# Minibinder design against Amycolatopsis pyridoxamine 5'-phosphate oxidase

Target, pyridoxamine 5'-phosphate oxidase from Amycolatopsis: MTARLPTAERMTGEGTVLDWAAVRDGLTQAKSFWLATVRPDGLPHLRPLLCAWLDDALHVCSNPSARKAKNVDGGSAAAIGTSCPRFDVVVEGPAERVTDVAALRRIADAFRDKYGWPVVERDGALDAEYAAPTAGAPPFAAYTVTPVTAFVFPTTEGPAPTRWRFG

Starting minibinder: SDDDMTEEDRKEFMKFAKGQKKEVSKVADELDNSSSPKIRFLFLNVKIMIKGMLVDGPFASLKENKKAKKEYKKGVKLLEKAVEEDAKQ

In silico complex, binder last:
């Protein structure tokens, strides 16, 4: 466990609170995610993509010329959402481009382990024989969304909608 | 904006994307469970690109939708090649 273990607060109603471990397992196993960013003109941008949970954060890849990458590079706020068998989850927080080579290697490993995608760090970016969906052509930049808040919306009876705070 | 893509072109794009979702559903059990990690990854790619076209298509510019369709077709060709190569084993 890390110093980043979040704390839960029930949002409405009565019901159990899903353990963070169950929420993290859902984030780890889910294959397709949505990334929300803000365009320069203030309008929303929402795109499906691959995402890996590693080091208590969510990581995505993109060619730097893609709209989502430009939005993050321009300072956009970010949210990442996905649907799991027992709940929907949204994670909100700042997004930053990853430039540290060791971090890029760990992120590449996480994508290879999760998706079987043969991605590697090369020359301070990510490279692969074939692109991930919506990542565009290589080279890819990696971006990390560091959780500040997560919202968990159970889709089964019993558990209650829950807000998680990181910090 | 709406001015970048005619209503007729948008309807045709959406028909294409919905048709691709239907075709993909027919092969999902086989390709999701392929013993080839490359096939499983490329099939996941195809599914995600269809989802993107369905979300963006109603609102995206002509240029954006044409690019998405082009990238999708490239993804399908990669998947088809991988399936063919696996079958020759």

All structures and binding changes here were computed from modelled interfaces, and none was measured.

Candidate 1. The E64D variant was predicted to bind about as well as the parent, the best design so far, which here was the starting sequence. Glu64, in the binder's third helix, only grazed the target's Arg39. Aspartate kept the negative charge on a shorter side chain and made no stable contact, so little was given up. The parent was kept.

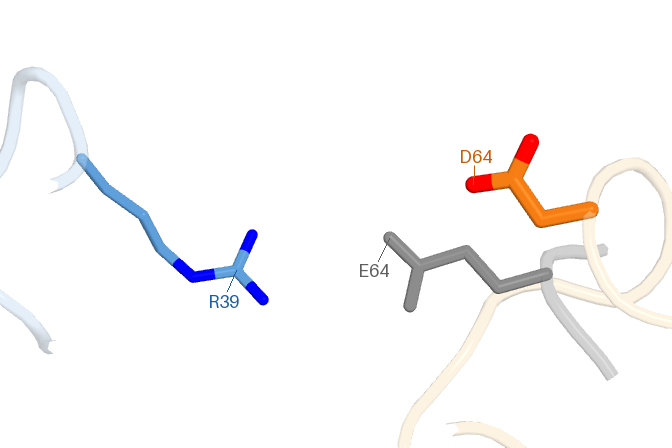
E64D near the target's Arg39, with the old side chain in gray, the new one in orange and target residues in blue. Throughout, dashed lines are the polar contacts of just the one model drawn; the discussion ignores those that don't recur across predictions.

Candidate 2. Introduced into the parent, F41R produced a large loss in predicted binding. Phe41, in the binder's second helix, rested against the target's Leu50, Tyr115, Trp117 and Tyr130. With arginine, the complex could not be modelled reliably. A flexible, charged side chain was probably a poor substitute for a flat ring among these largely aromatic neighbours.

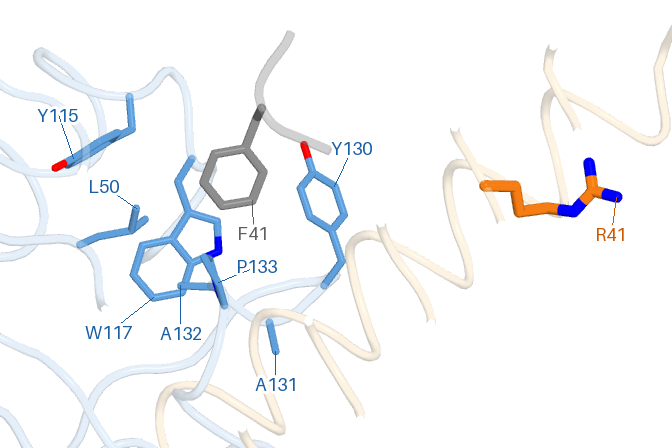
F41R overlaid on the parent's pose, with the target's Leu50, Tyr115, Trp117 and Tyr130.

Candidate 3. For F41I, the prediction was sharply reduced binding. Isoleucine kept the position hydrophobic, yet no dependable binding pose emerged. This suggested that the target's pocket around Leu50, Tyr115 and Trp117 needed the size or shape of the ring as well as its nonpolar character.

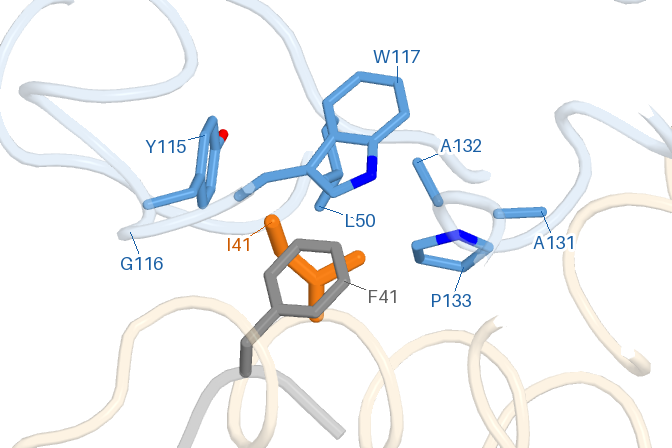
F41I overlaid on the parent's pose, with the target's Leu50, Tyr115 and Trp117.

Candidate 4. The I48A variant underperformed the parent in predicted binding. Ile48, two turns along the helix from Phe41, lay against the target's Ser32, Pro48 and Pro133. Alanine left the binder's placement uncertain, likely because a lone methyl group could not fill the space between these residues.

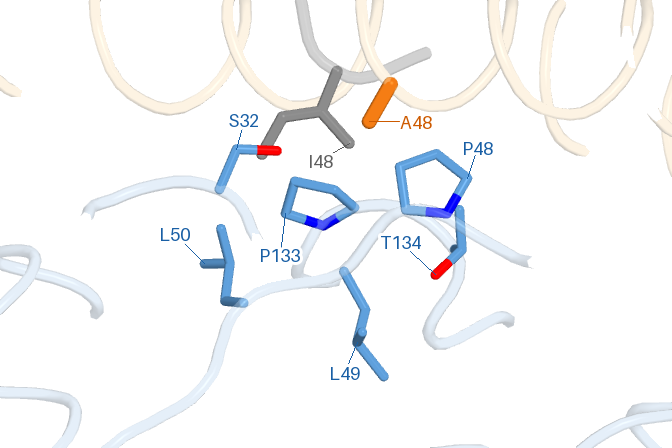
I48A with the target's Ser32, Pro48 and Pro133.

Candidate 5. In short, F41V was predicted to be much worse. The phenylalanine's packing against the target's Leu50 and its aromatic neighbours gave way to another unreliable pose. Valine branches like isoleucine but is smaller still, and presumably left much of the pocket empty.

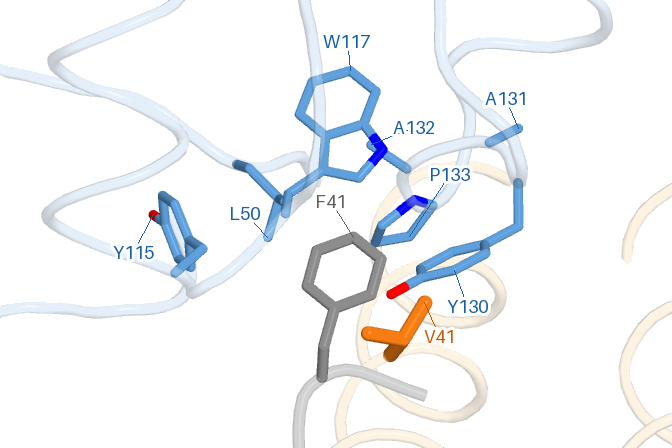
F41V overlaid on the parent's pose, with the target's Leu50, Tyr115, Trp117 and Tyr130.

Candidate 6. The K18L variant and the parent were predicted to bind about equally. Position 18 lay in the binder's first helix, where neither lysine nor leucine engaged the target. The binder's Asn45 picked up packing against the target's Ala132, without evident benefit, and the mutation was not retained.

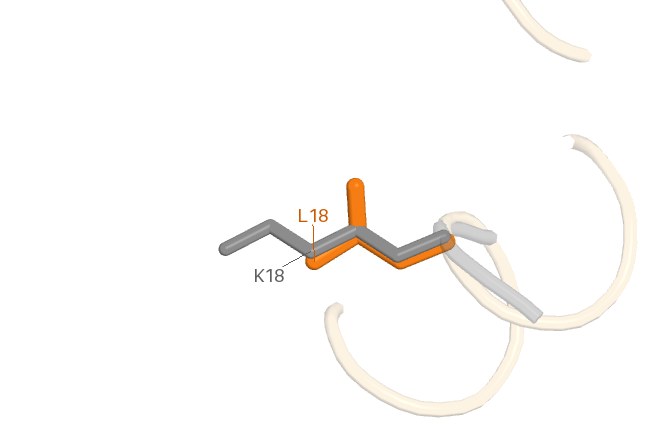
K18L, with no target residue near enough to be drawn.

Candidate 7. Introduced together, D29E and L62K produced a gain in predicted binding. Neither position, in the first and third helices respectively, held a contact with the target before or after. Elsewhere, the binder's Leu42 moved from the target's Tyr130 to Pro133, while Ile48 lost touch with that proline. The binder's Asn45 gained packing on Ala132 and traded its backbone hydrogen bond partner, Ala131, for Thr134. The effect may have been indirect, through the helix bundle, and could not be assigned to either mutation alone. This candidate became the parent.

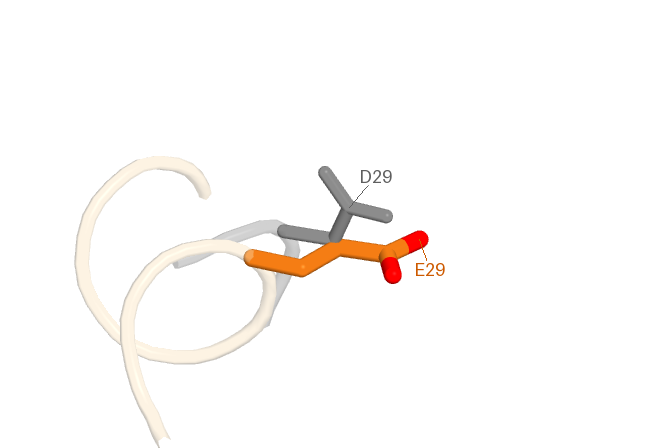
D29E, with no target residue near enough to be drawn.

Candidate 8. L78E was predicted to reduce binding greatly. Leu78, in the binder's third helix, only brushed the target's Ala131 and Pro133. Glutamate made no lasting contact, and the binder's Asn45 lost its hydrogen bond to the Thr134 backbone. The drop seemed large for such light contacts, so the leucine may also have supported the binder's own packing, a role that suits a charged residue poorly.

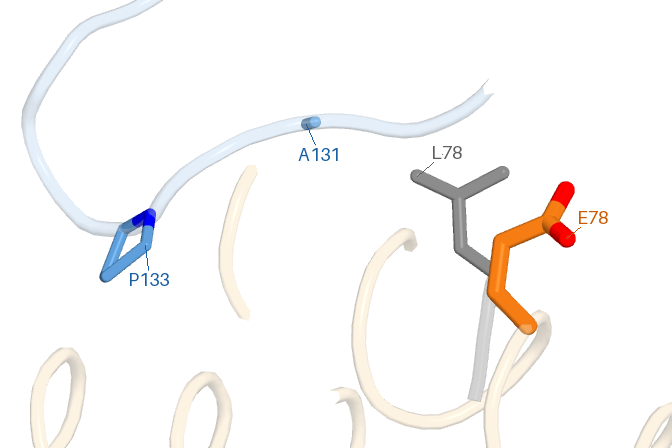
L78E with the target's Ala131 and Pro133.

Candidate 9. Predicted binding of the N45Q variant fell short of the parent's. The binder's Asn45 sat against the target's Ala132, Pro133 and Thr134, hydrogen bonding with the threonine, including its backbone. Glutamine kept the packing and some bonding to Thr134 but lost the backbone bond, and the binder's Leu42 came off Pro133. The extra methylene probably carried the amide past its best position.

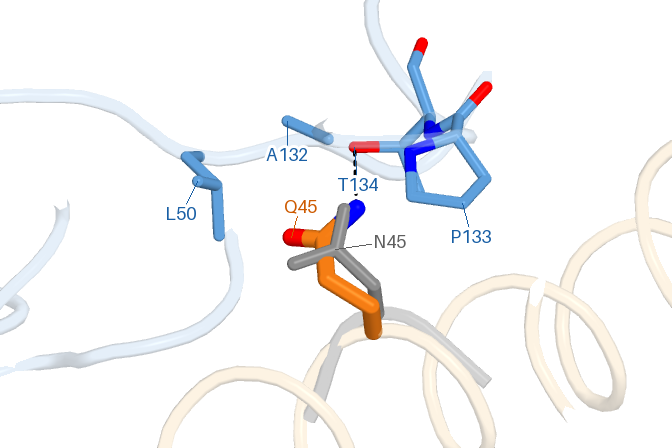
N45Q with the target's Ala132, Pro133 and Thr134.

Candidate 10. The predicted verdict on F41M was much worse. In this parent, Phe41 touched the target's Ala132 as well as Leu50, Tyr115, Trp117 and Tyr130. Methionine is fairly large, nonpolar and adaptable, but it gave no trustworthy pose either, which again pointed to the rigid aromatic face as the useful feature.

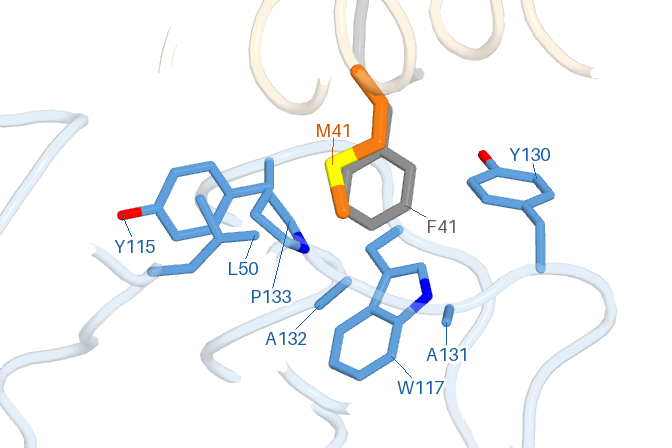
F41M with the target's Leu50, Tyr115, Trp117, Tyr130 and Ala132.

Candidate 11. The D56I variant was predicted to bind far more tightly than the parent. Asp56, late in the binder's second helix, had formed a salt bridge with the target's Arg47. Isoleucine instead nestled against Trp34 and Leu46, and covering that nonpolar patch was plausibly worth more than the ion pair. Elsewhere, the binder's Lys38 gained a salt bridge to the target's Glu129, Leu42 returned from Pro133 to Tyr130, and Asn45 left Ala132 and the Thr134 backbone to bond with the Ala131 backbone. D56I was carried forward.

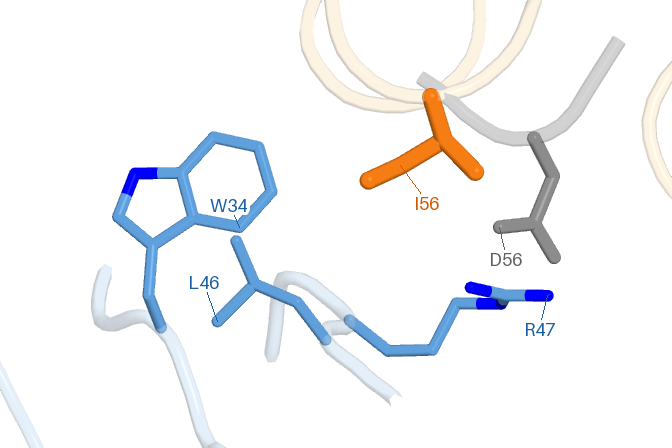
D56I with the target's Trp34, Leu46 and Arg47.

Candidate 12. Placed in the new parent, V55H produced a loss in predicted binding. Both valine and histidine leaned on the target's Trp34, although the salt bridge from the binder's Lys38 to Glu129 disappeared. The contacts did not clearly explain the loss, but a polar imidazole may have suited the tryptophan's surface less well than a compact hydrocarbon.

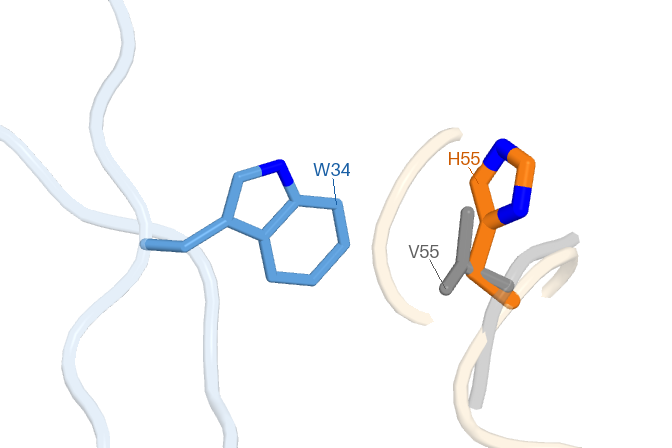
V55H with the target's Trp34.

Candidate 13. For I56G, the prediction was a steep reduction in binding. Removing the side chain erased its packing on the target's Trp34 and Leu46, and the binder's Lys38 again lost Glu129. This supported the idea that nonpolar bulk mattered here, though glycine could also have loosened the helix.

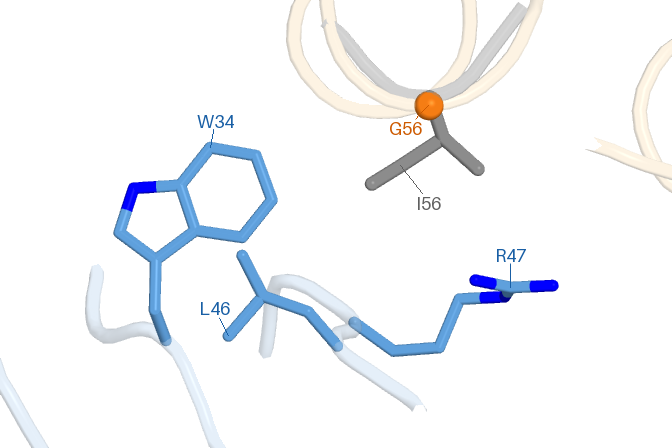
I56G with the target's Trp34, Leu46 and Arg47.

Candidate 14. The variant carrying L44I and E64Q underperformed the parent in predicted binding. The binder's Leu44 had touched the target's Lys31 and Tyr115, whereas isoleucine reached only the tyrosine. Glu64 by now formed salt bridges with the target's Arg39 and Arg47, which neutral glutamine merely skimmed. The binder's Ile48 and Ile56 gained contact with Leu49 and Arg47 respectively, but its Lys38 lost Glu129, Leu42 lost Tyr130 and Asn45 lost its bond to Ala131. Either the altered branching or the missing charge could have been responsible.

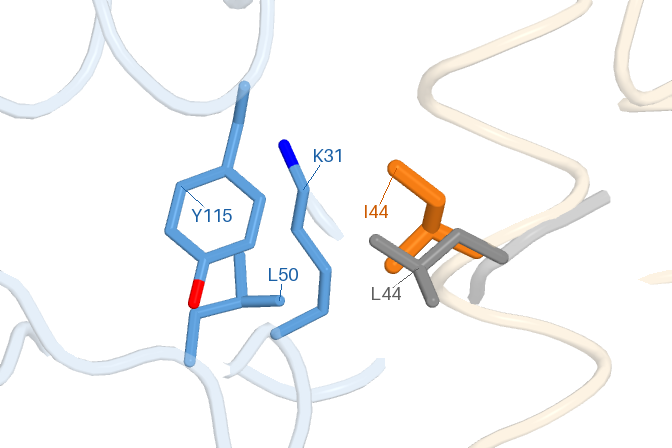
L44I with the target's Lys31, Leu50 and Tyr115.

Candidate 15. Taken together, N45I and K51I were predicted to be much worse. The binder's Asn45 had hydrogen bonded to the target's Ala131 backbone, and Lys51 to Ser32. Ile45 packed on Leu50 and Pro133, and Ile51 stayed on Trp34, but neither side chain could hydrogen bond. The binder's Ile56 also shifted from Leu46 to Arg47, Ile48 left Pro133 and Lys38 left Glu129. Nonpolar packing apparently failed to replace the polar anchors, although the share of each mutation was unknown.

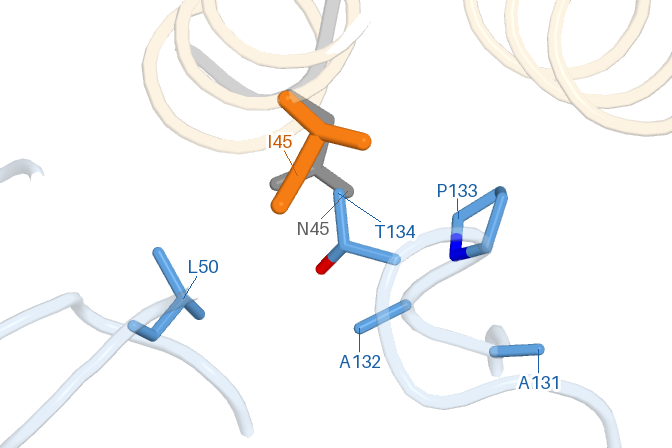
N45I with the target's Leu50, Ala131 and Pro133.

Candidate 16. The variant with F41L and N45P was predicted to bind far more weakly than the parent, and its pose was unresolved. Leucine removed the ring from the target's aromatic pocket. Proline removed the amide that bonded to the target's Ala131 and was liable to kink the binder's second helix. Either change might have been enough.

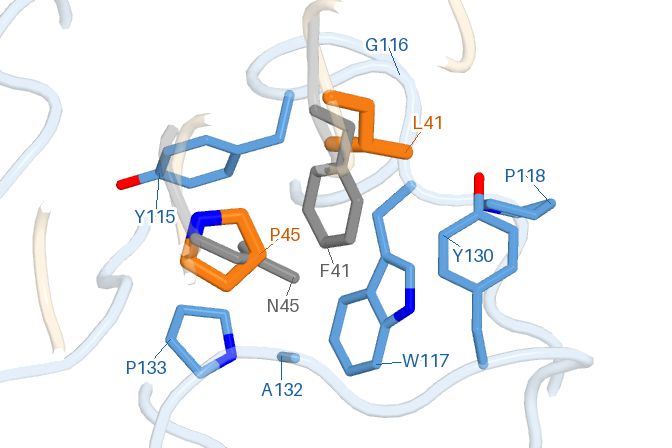
F41L and N45P with the target's Tyr115, Trp117, Tyr130 and Pro133.

Candidate 17. Introduced into the parent, E71S produced a gain in predicted binding. Glu71, in the binder's third helix, lay at the fringe of the target's Thr134 and Gly136, and serine made no persistent contact. The binder's Asn45 regained Ala132 and switched its backbone bond from Ala131 to Thr134, Leu42 moved from Tyr130 to Pro133, and Lys38 lost Glu129. Removing a long, charged side chain may have let this stretch of the target sit more comfortably against the binder. The mutation was retained.

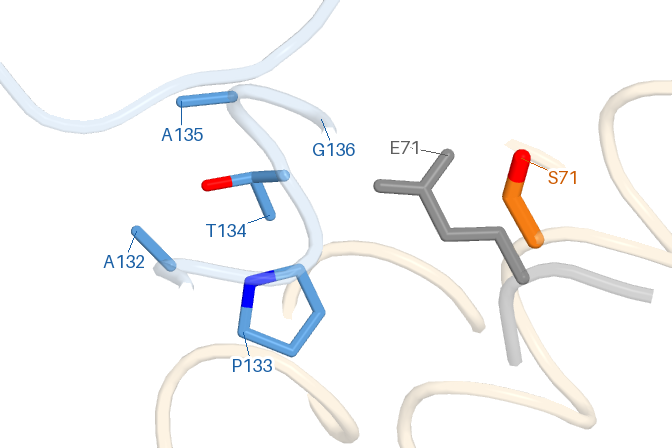
E71S with the target's Pro133, Thr134 and Gly136.

The best design was candidate 17, which carried D29E, D56I, L62K and E71S. It had a confidently modelled interface and was predicted to bind far better than the starting design.

Final sequence: SDDDMTEEDRKEFMKFAKGQKKEVSKVAEELDNSSSPKIRFLFLNVKIMIKGMLVIGPFASKKENKKAKKSYKKGVKLLEKAVEEDAKQ

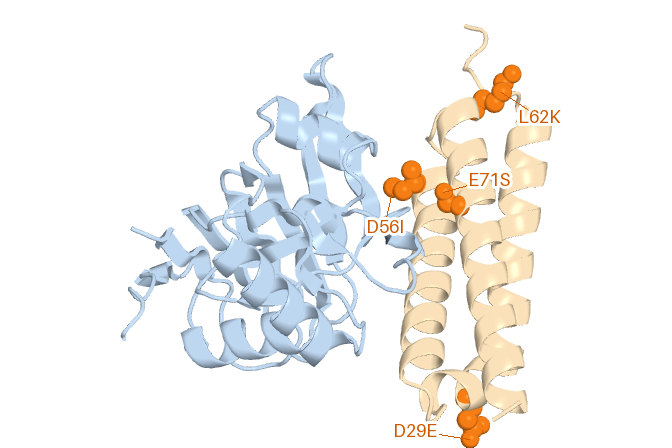
The final complex, with the target in pale blue, the binder in pale orange and side chains that differ from the start as orange spheres.

For this target, the predictions favored an interface carried by the binder's second helix. Position 41 called for phenylalanine against the target's Leu50, Tyr115, Trp117 and Tyr130. Every replacement fared much worse, though no other aromatic residue was tried. Position 45 favored asparagine, whose short amide reached the target's backbone at Ala131 or Thr134. Nonpolar side chains suited the rest of the core: isoleucine at 48 against the target's Ser32 and Pro48, and valine at 55 and isoleucine at 56 against Trp34.

The binder's Leu44, Lys51 and Glu64 also appeared worth keeping, the last opposite the target's Arg39 and Arg47, but the losses on replacing them came only from double mutants. In the third helix, the predictions favored serine over glutamate at 71 and leucine over glutamate at 78. They argued against shrinking the side chains at 41, 48 or 56, lengthening the amide at 45, putting histidine at 55, and preserving a salt bridge at 56 at the expense of hydrophobic packing.